# Fitting a minibinder to a MobA-like NTP transferase domain

A tryptophan on a helix stood out in a binding site built mostly from loops. It belonged to the target, a MobA-like NTP transferase domain-containing protein from Mycobacteriales. All structures and binding changes described here were computed, not measured.

Target sequence: MTVVGILLAAGAGRRYGMPKVLAEQGQWLSNAVAALDAGGCDDVVVALGAAVVDVPEPATAHFVEDWSEGIGATLRAVLSAVRGPDVDGVLVHLVDLPDVDHRVVARVLDVAQAGRDILARATFDGRPGHPVYLGAAHFDAMLERLSGDVGAASYLAERDDIDHVECAHFATGVDCDVPSPRLKRG

Starting minibinder, 70 residues: GAQEILEKFLSQVAELQKKYPDVDMSMFVNQFKLNVKKAAGYPKRLEAARKTYIEMIQEQLAELDEEEKQ

Here is the predicted structure of the unmutated complex.
């Protein structure tokens, strides 16, 4: 059974003020890779776009040519690259969720059990969040929905067969979207 | 190629720097140089990064000007 962790880290971070993969001197990236790896993903792939960094081991980088089209184009590119007959599912995560750790990842993977027909997602006090597990039976349908800035959420919103995995006792699941580093006068 | 995209980026930053000599733009400049160094085989990606970085610099400079009015 094989689950590939996909970390979406390609965006420019316009509202944040810089690419989020650079946030906190790379600490958000390191935390997310550690969460995916220690939580139980068999492989970790980091989607890079606006910024280039060395990704922490054991992750590998996937450079997304069309990253500027949006998060849907990024997920589409990486999902197309990592899918294969031996991949039972993917776990999709975001770089801007720094308090989501390996316990959240492990809980979602435990519910999913690498099921090829399973959809599962973390929730935080009932609010849907990340990470999101996609079984391989859903890959073609997901790829048809992904475009530009249309991510996984539109596909998931139409479904009533998603396993919701409550994780509020581990993390808030809140993204950091408040502008932080900004240009300033010296 | 990648070198031509870099030269265009640096020229655009130089023009902005002339208007804002007291603003440090080095994070964007250093990151774009890394894009060219590490991803030279992806010219469409580099062009997208150039456009986006310049737009972000311009947006943040406009925010500085607006904040000074308040």
């Amino acid at each position: 059974m094989t689950v590939v962790g996909i970390l979406l880290a390609a965006g420019a971070g316009r509202r944040y003020g810089m690419p989020k993969v650079l946030a906190e001197q790379g600490q958000w990236l390191s935390n997310a890779v550690a969460a995916l790896d220690a939580g139980g993903c068999d492989d970790v792939v980091v989607a890079l776009g606006a910024a280039v960094v060395d990704v922490p081991e054991p992750a590998t980088a996937h450079f997304v040519e069309d990253w500027s089209e949006g998060i849907g184009a990024t997920l589409r590119a990486v999902l197309s690259a990592v899918r294969g007959p031996d991949v039972d599912g993917v776990l999709v995560h975001l770089v801007d969720l720094p308090d989501v750790d390996h316990r959240v990842v492990a809980r979602v993977l435990d519910v999913a059990q690498a099921g090829r027909d399973i959809l599962a997602r973390a929730t935080f006090d009932g609010r849907p969040g990340h990470p999101v597990y996609l079984g391989a039976a859903h890959f073609d349908a997901m790829l048809e929905r992904l475009s530009g800035d249309v991510g996984a959420a539109s596909y998931l919103a139409e479904r009533d067969d998603i396993d919701h995995v409550e994780c509020a006792h581990f993390a808030t699941g809140v993204d950091c979207d408040v502008p932080s580093p900004r240009l300033k006068r010296g | 190629g990648a070198q031509e995209i870099l030269e265009k980026f640096l020229s655009q930053v130089a023009e902005l720097q002339k208007k804002y000599p007291d603003v440090d733009m080095s994070m964007f400049v250093n990151q774009f140089k890394l894009n060219v160094k590490k991803a030279a085989g992806y010219p469409k990606r580099l062009e997208a990064a150039r456009k986006t970085y310049i737009e972000m610099i311009q947006e943040q400079l406009a925010e500085l000007d607006e904040e000074e009015k308040q």

The binder's third helix ran from target Trp67 past Arg14 to the target's tail, Arg182 to Gly186. Its second helix lay along the target loop spanning Gly49 to Asp54.

## Variant 1

For glutamate 55 to threonine with glutamine 60 to isoleucine, the predicted verdict was strongly unfavorable against the starting design. Binder Glu55 had formed a salt bridge with target Arg14, which threonine scarcely reached. Isoleucine still touched target Gly17 and Leu183 but lacked glutamine's hydrogen bonds to their backbones. Either edit could have been responsible.

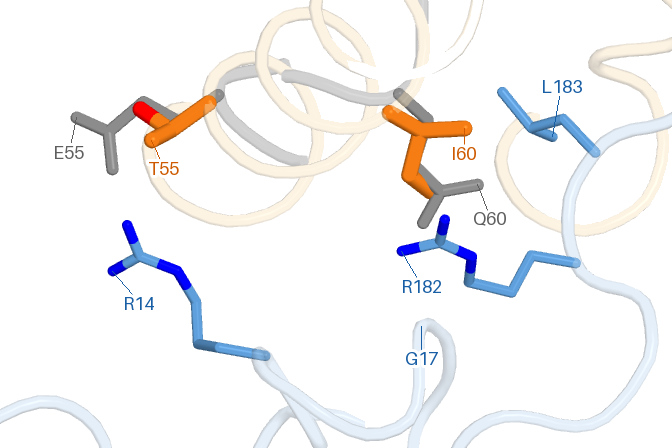
Glutamate 55 to threonine and glutamine 60 to isoleucine near target Arg14, Gly17 and Leu183, with old side chains gray, new ones orange and target residues blue. Only one of the repeated predictions is pictured each time, with dashes for its possible hydrogen bonds; the text counts only contacts that most of the models share.

## Variant 2

Predicted binding after aspartate 22 to serine remained comparable. This binder loop residue lost its salt bridge to target Arg185 but kept its backbone hydrogen bond to Gly186, suggesting that the charge was dispensable.

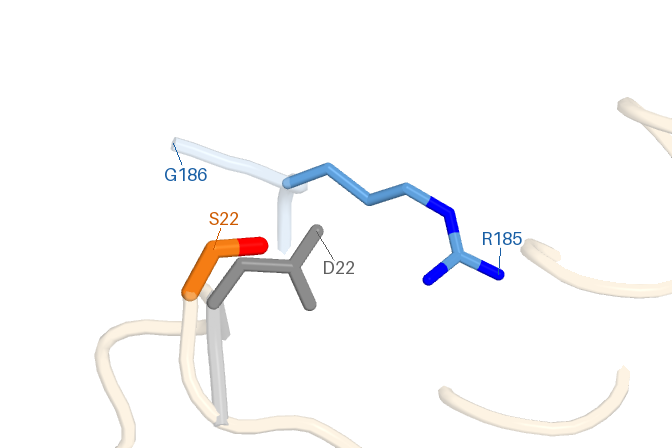
Aspartate 22 to serine beside target Arg185 and Gly186.

## Variant 3

When lysine 38 to leucine and glycine 41 to aspartate were applied, binding was predicted to strengthen. Position 38, on the binder's second helix, traded a salt bridge with target Asp54 for nonpolar contact with Val53, while staying against Val52. Binder loop position 41 made no lasting contact before or after. Neither edit could be credited alone, and both were carried forward.

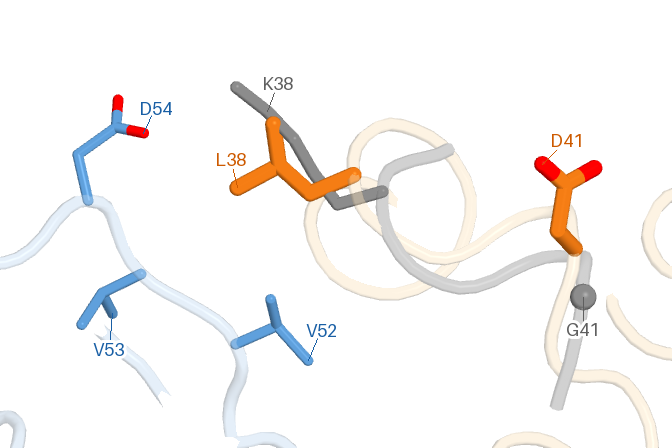
Lysine 38 to leucine and glycine 41 to aspartate, with target Val52, Val53 and Asp54.

## Variant 4

Methionine 27 to phenylalanine appeared detrimental to modelled binding. The ring, on the second helix, kept methionine's contact with target Met18 and reached Arg182. However, binder Gln31 lost its contact with target Ala51 and its hydrogen bond to the Val52 backbone, so the rigid ring may have displaced its neighbors.

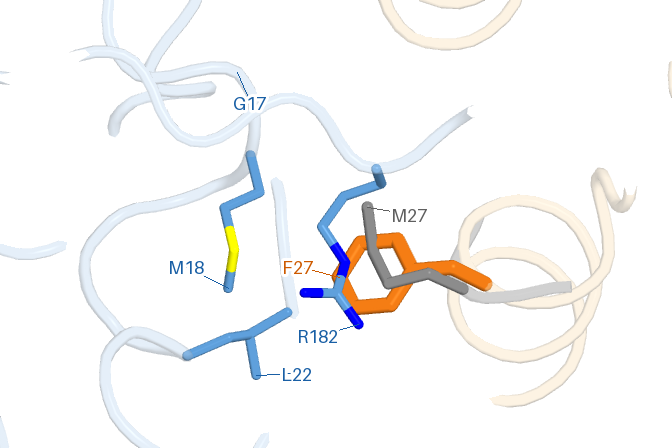
Methionine 27 to phenylalanine near target Met18, Leu22 and Arg182.

## Variant 5

For methionine 27 to phenylalanine with glutamate 68 to alanine, the computed call was weaker binding than the best design so far. The ring touched target Met18, Leu22 and Arg182, while alanine gave up a salt bridge to target Arg185. Contacts with the target's Val52 loop again suffered, consistent with a poorly accommodated ring.

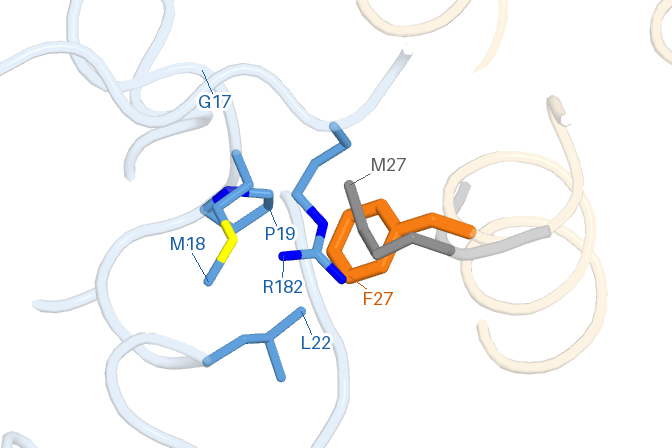
Methionine 27 to phenylalanine among target Met18, Pro19, Leu22 and Arg182.

## Variant 6

With alanine 49 to leucine, binding was expected to be far poorer. Alanine, on the third helix, had only grazed target Ala50 and Trp67. Leucine pressed against both, but binder Asn35 lost its hydrogen bonds to the backbone of target Ala50 and Val52. The added bulk probably wedged the surfaces apart.

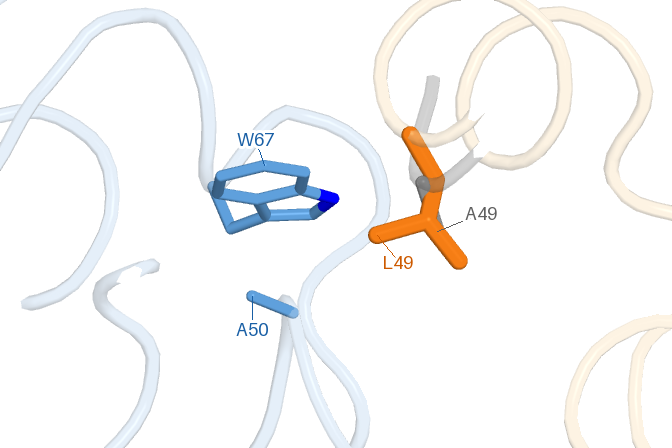
Alanine 49 to leucine beside target Ala50 and Trp67.

## Variant 7

For arginine 45 to isoleucine, the predicted verdict was strongly favorable. Arginine, early in the third helix, had rested against target Phe63, Val64 and Glu65. Isoleucine kept those contacts and added both packing and a backbone hydrogen bond with target Trp67, while binder Ala39 reached target Val52. A compact hydrophobic side chain seemed to suit this aromatic patch better than a long, charged one. The edit was carried forward.

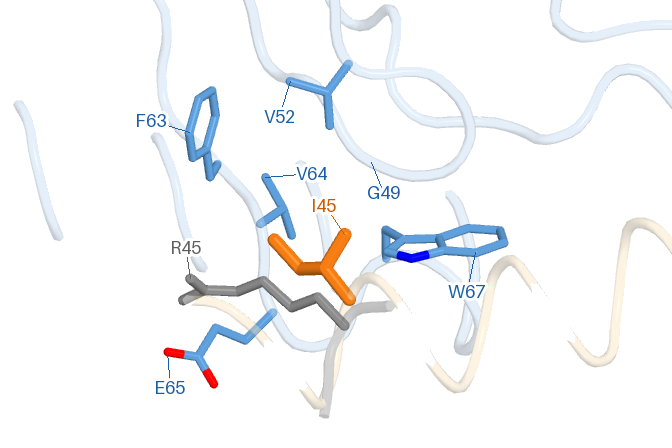
Arginine 45 to isoleucine among target Phe63, Val64, Glu65 and Trp67.

## Variant 8

Computed binding after aspartate 22 to glycine and glutamate 59 to aspartate stayed about level. Salt bridges to target Arg185 and Arg14, respectively, disappeared, while glycine retained the backbone bond to target Gly186. Such charge pairs may have added little because water competes for them.

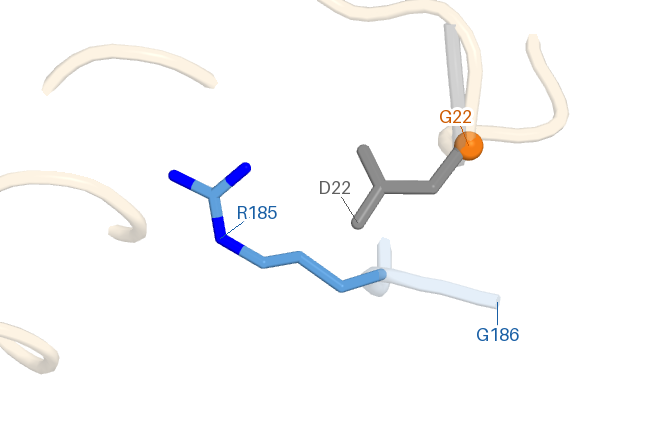
Aspartate 22 to glycine beside target Arg185 and Gly186.

## Variant 9

When leucine 38 to lysine and glutamate 68 to aspartate were applied, binding was expected to persist essentially unchanged. Lysine recovered the salt bridge to target Asp54 while still touching Val52 and Val53, and aspartate preserved the bridge to target Arg185. Leucine thus seemed inessential in this background, although it stayed in the best design so far.

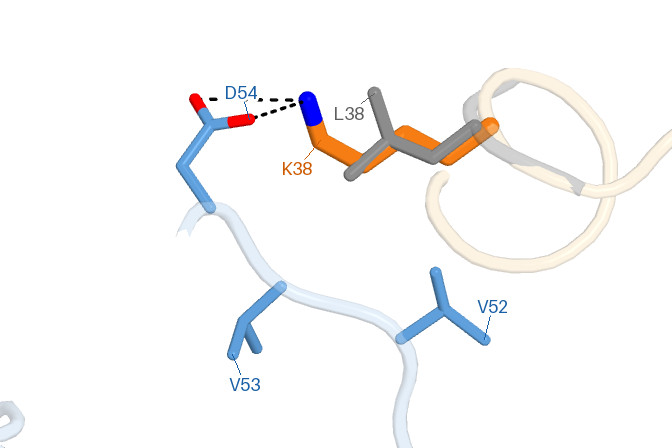
Leucine 38 to lysine near target Val52, Val53 and Asp54.

## Variant 10

Glutamine 60 to leucine with glutamate 68 to alanine appeared inconsequential for predicted binding. Leucine stayed against target Leu183, but the hydrogen bonds to the target backbone went, as did the bridge from binder position 68 to target Arg185. A new backbone bond between binder Asp24 and target Lys184 may have compensated.

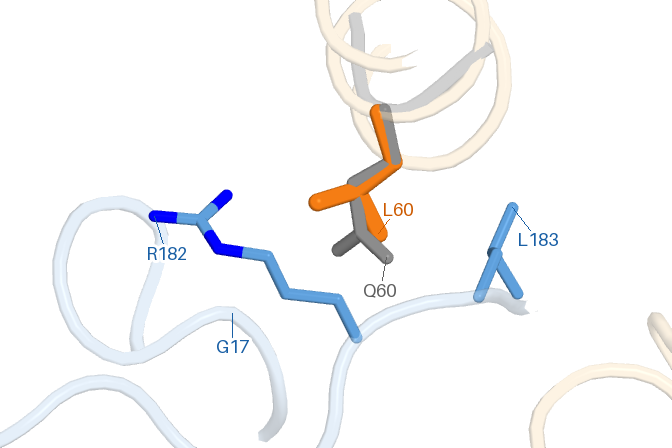
Glutamine 60 to leucine near target Gly17, Arg182 and Leu183.

## Variant 11

For leucine 34 to glutamine, the computed call was about the same binding as the best design so far. Leucine had only brushed target Val52, and glutamine just skimmed Val52 and Val53. This second-helix position was probably too peripheral for polarity to matter.

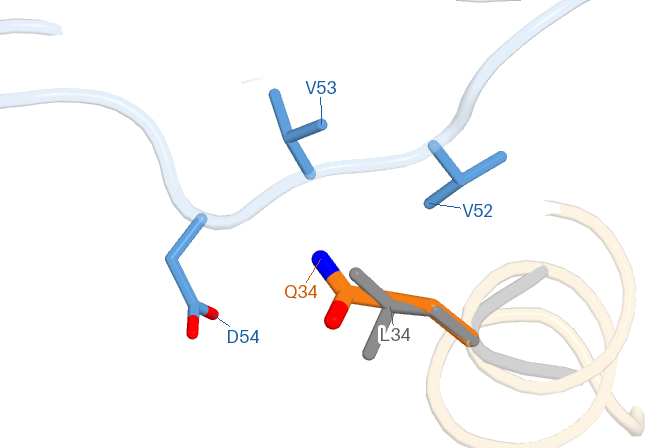
Leucine 34 to glutamine near target Val52, Val53 and Asp54.

## Variant 12

With tyrosine 53 to isoleucine and methionine 56 to tryptophan, binding was expected to be much poorer. Isoleucine could not supply tyrosine's hydrogen bond to the backbone of target Ala50. Flexible methionine had lain along target Ala12, Arg14, Gly17 and Met18, whereas tryptophan met only Met18 and Pro19. The effects of these third-helix edits could not be separated.

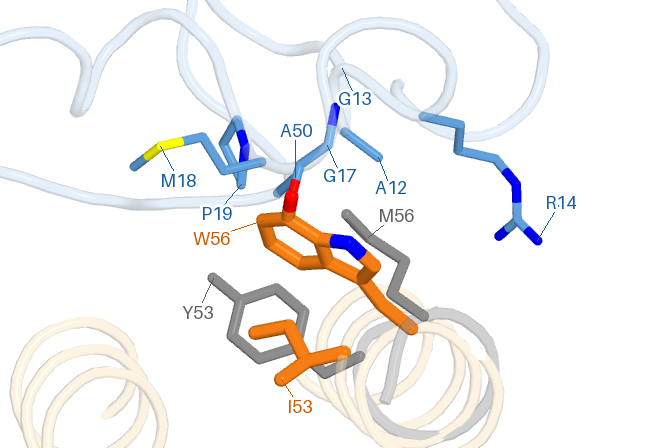
Tyrosine 53 to isoleucine and methionine 56 to tryptophan near target Ala12, Arg14, Met18, Pro19 and Ala50.

## Variant 13

For alanine 49 to isoleucine with aspartate 65 to asparagine, the predicted verdict was unfavorable. Isoleucine leaned into target Gly49, Ala50 and Trp67, and binder Asn35 again lost its hydrogen bond to target Ala50. Asparagine turned a salt bridge with target Arg185 into a hydrogen bond. Crowding at binder position 49 was a plausible cause, though not isolated here.

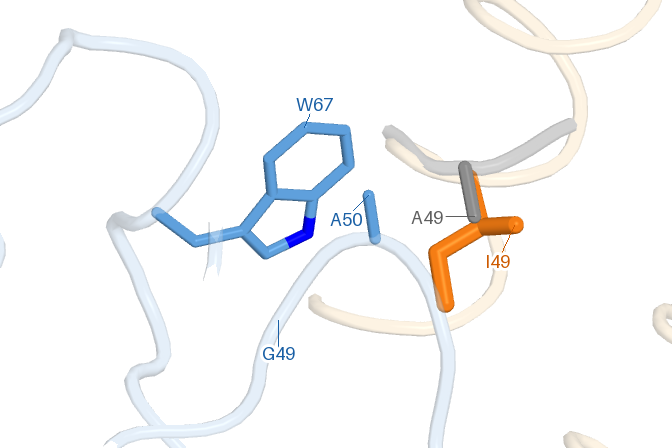
Alanine 49 to isoleucine beside target Gly49, Ala50 and Trp67.

## Variant 14

Modelled binding after glutamine 60 to leucine alone remained comparable. Hydrogen bonds to target Gly17 and Leu183 vanished, contact with Leu183 survived, and binder Asp24 again bonded to target Lys184. Losing glutamine's bonds therefore seemed insufficient to explain variant 1, where isoleucine's branched shape or the threonine edit may have mattered.

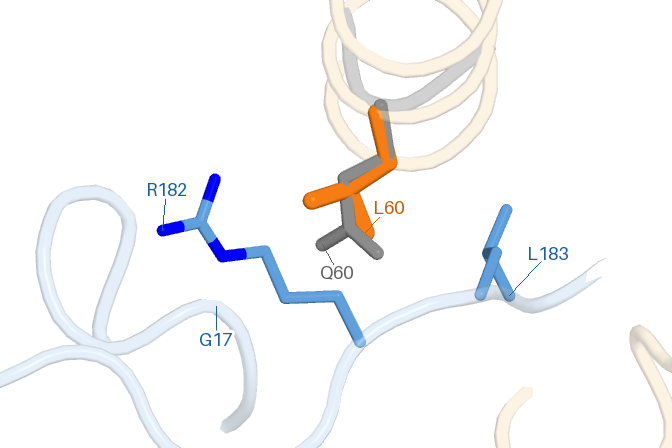
Glutamine 60 to leucine beside target Gly17, Arg182 and Leu183.

## Variant 15

When isoleucine 45 to methionine was applied, binding was predicted to hold steady. Methionine exchanged contact with target Val64 for Gly49, keeping Phe63, Glu65 and Trp67, including the backbone hydrogen bond. The patch apparently accepted more than one hydrophobic shape, and isoleucine stayed.

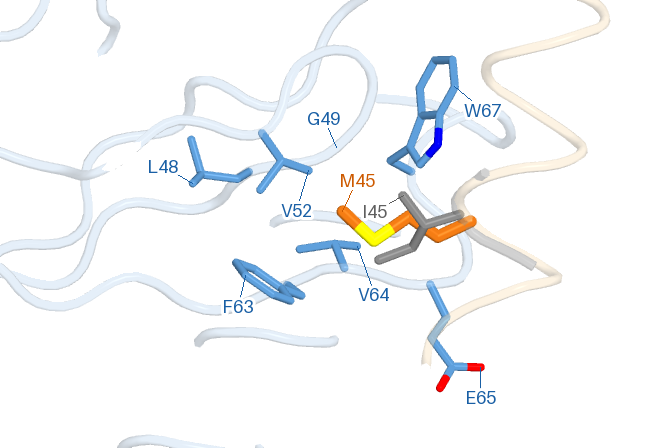
Isoleucine 45 to methionine among target Gly49, Phe63, Val64, Glu65 and Trp67.

## Variant 16

Alanine 49 to leucine, now alongside binder Ile45, appeared severely detrimental to predicted binding. Leucine again bore against target Ala50 and Trp67. Binder Asn35 lost its bond to target Ala50, and binder Ala39 and Tyr42 left target Phe63, reinforcing the inference that space here was tight.

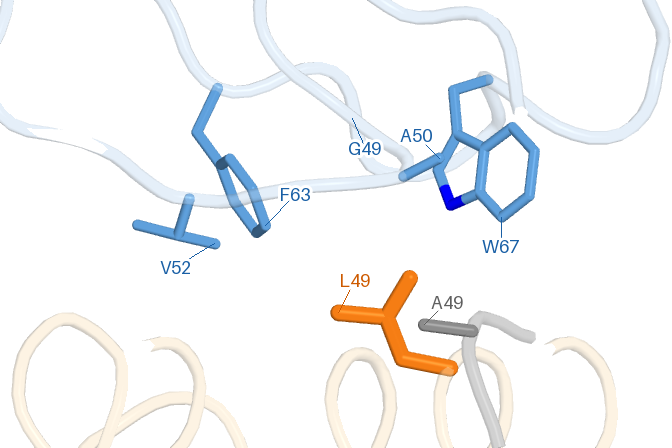
Alanine 49 to leucine near target Ala50, Phe63 and Trp67.

## What this target wants from a binder

The best design overall was variant 7, carrying lysine 38 to leucine, glycine 41 to aspartate and arginine 45 to isoleucine. Its predicted binding was far better than the starting design's, and its interface was modelled with confidence.

Final sequence: GAQEILEKFLSQVAELQKKYPDVDMSMFVNQFKLNVKLAADYPKILEAARKTYIEMIQEQLAELDEEEKQ

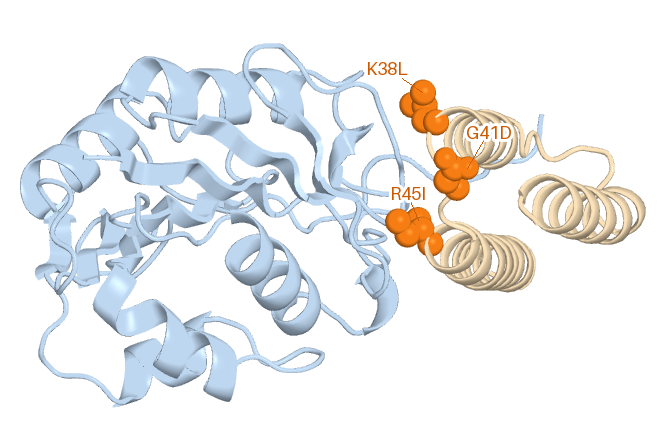
The final complex, with the target pale blue, the binder pale orange and side chains that differ from the start as orange spheres.

The predictions favored a hydrophobic side chain, isoleucine or methionine, at binder position 45 against target Phe63 and Trp67, with a small alanine nearby at binder position 49. They also favored designs in which binder Gln31, Asn35 and Tyr53 hydrogen-bonded to the backbone of the target's Ala50 to Val52 stretch. Either leucine or lysine served at binder position 38.

Elsewhere, binder Met56 followed the target's Arg14 loop, and nonpolar binder residues, including Phe28 and Leu61, surrounded target Leu183. Salt bridges from binder positions 22, 59 and 68 appeared dispensable in the combinations tried. The predictions disfavored bulk at binder position 49, phenylalanine at 27, and the paired replacements tried at 53 and 56 and at 55 and 60.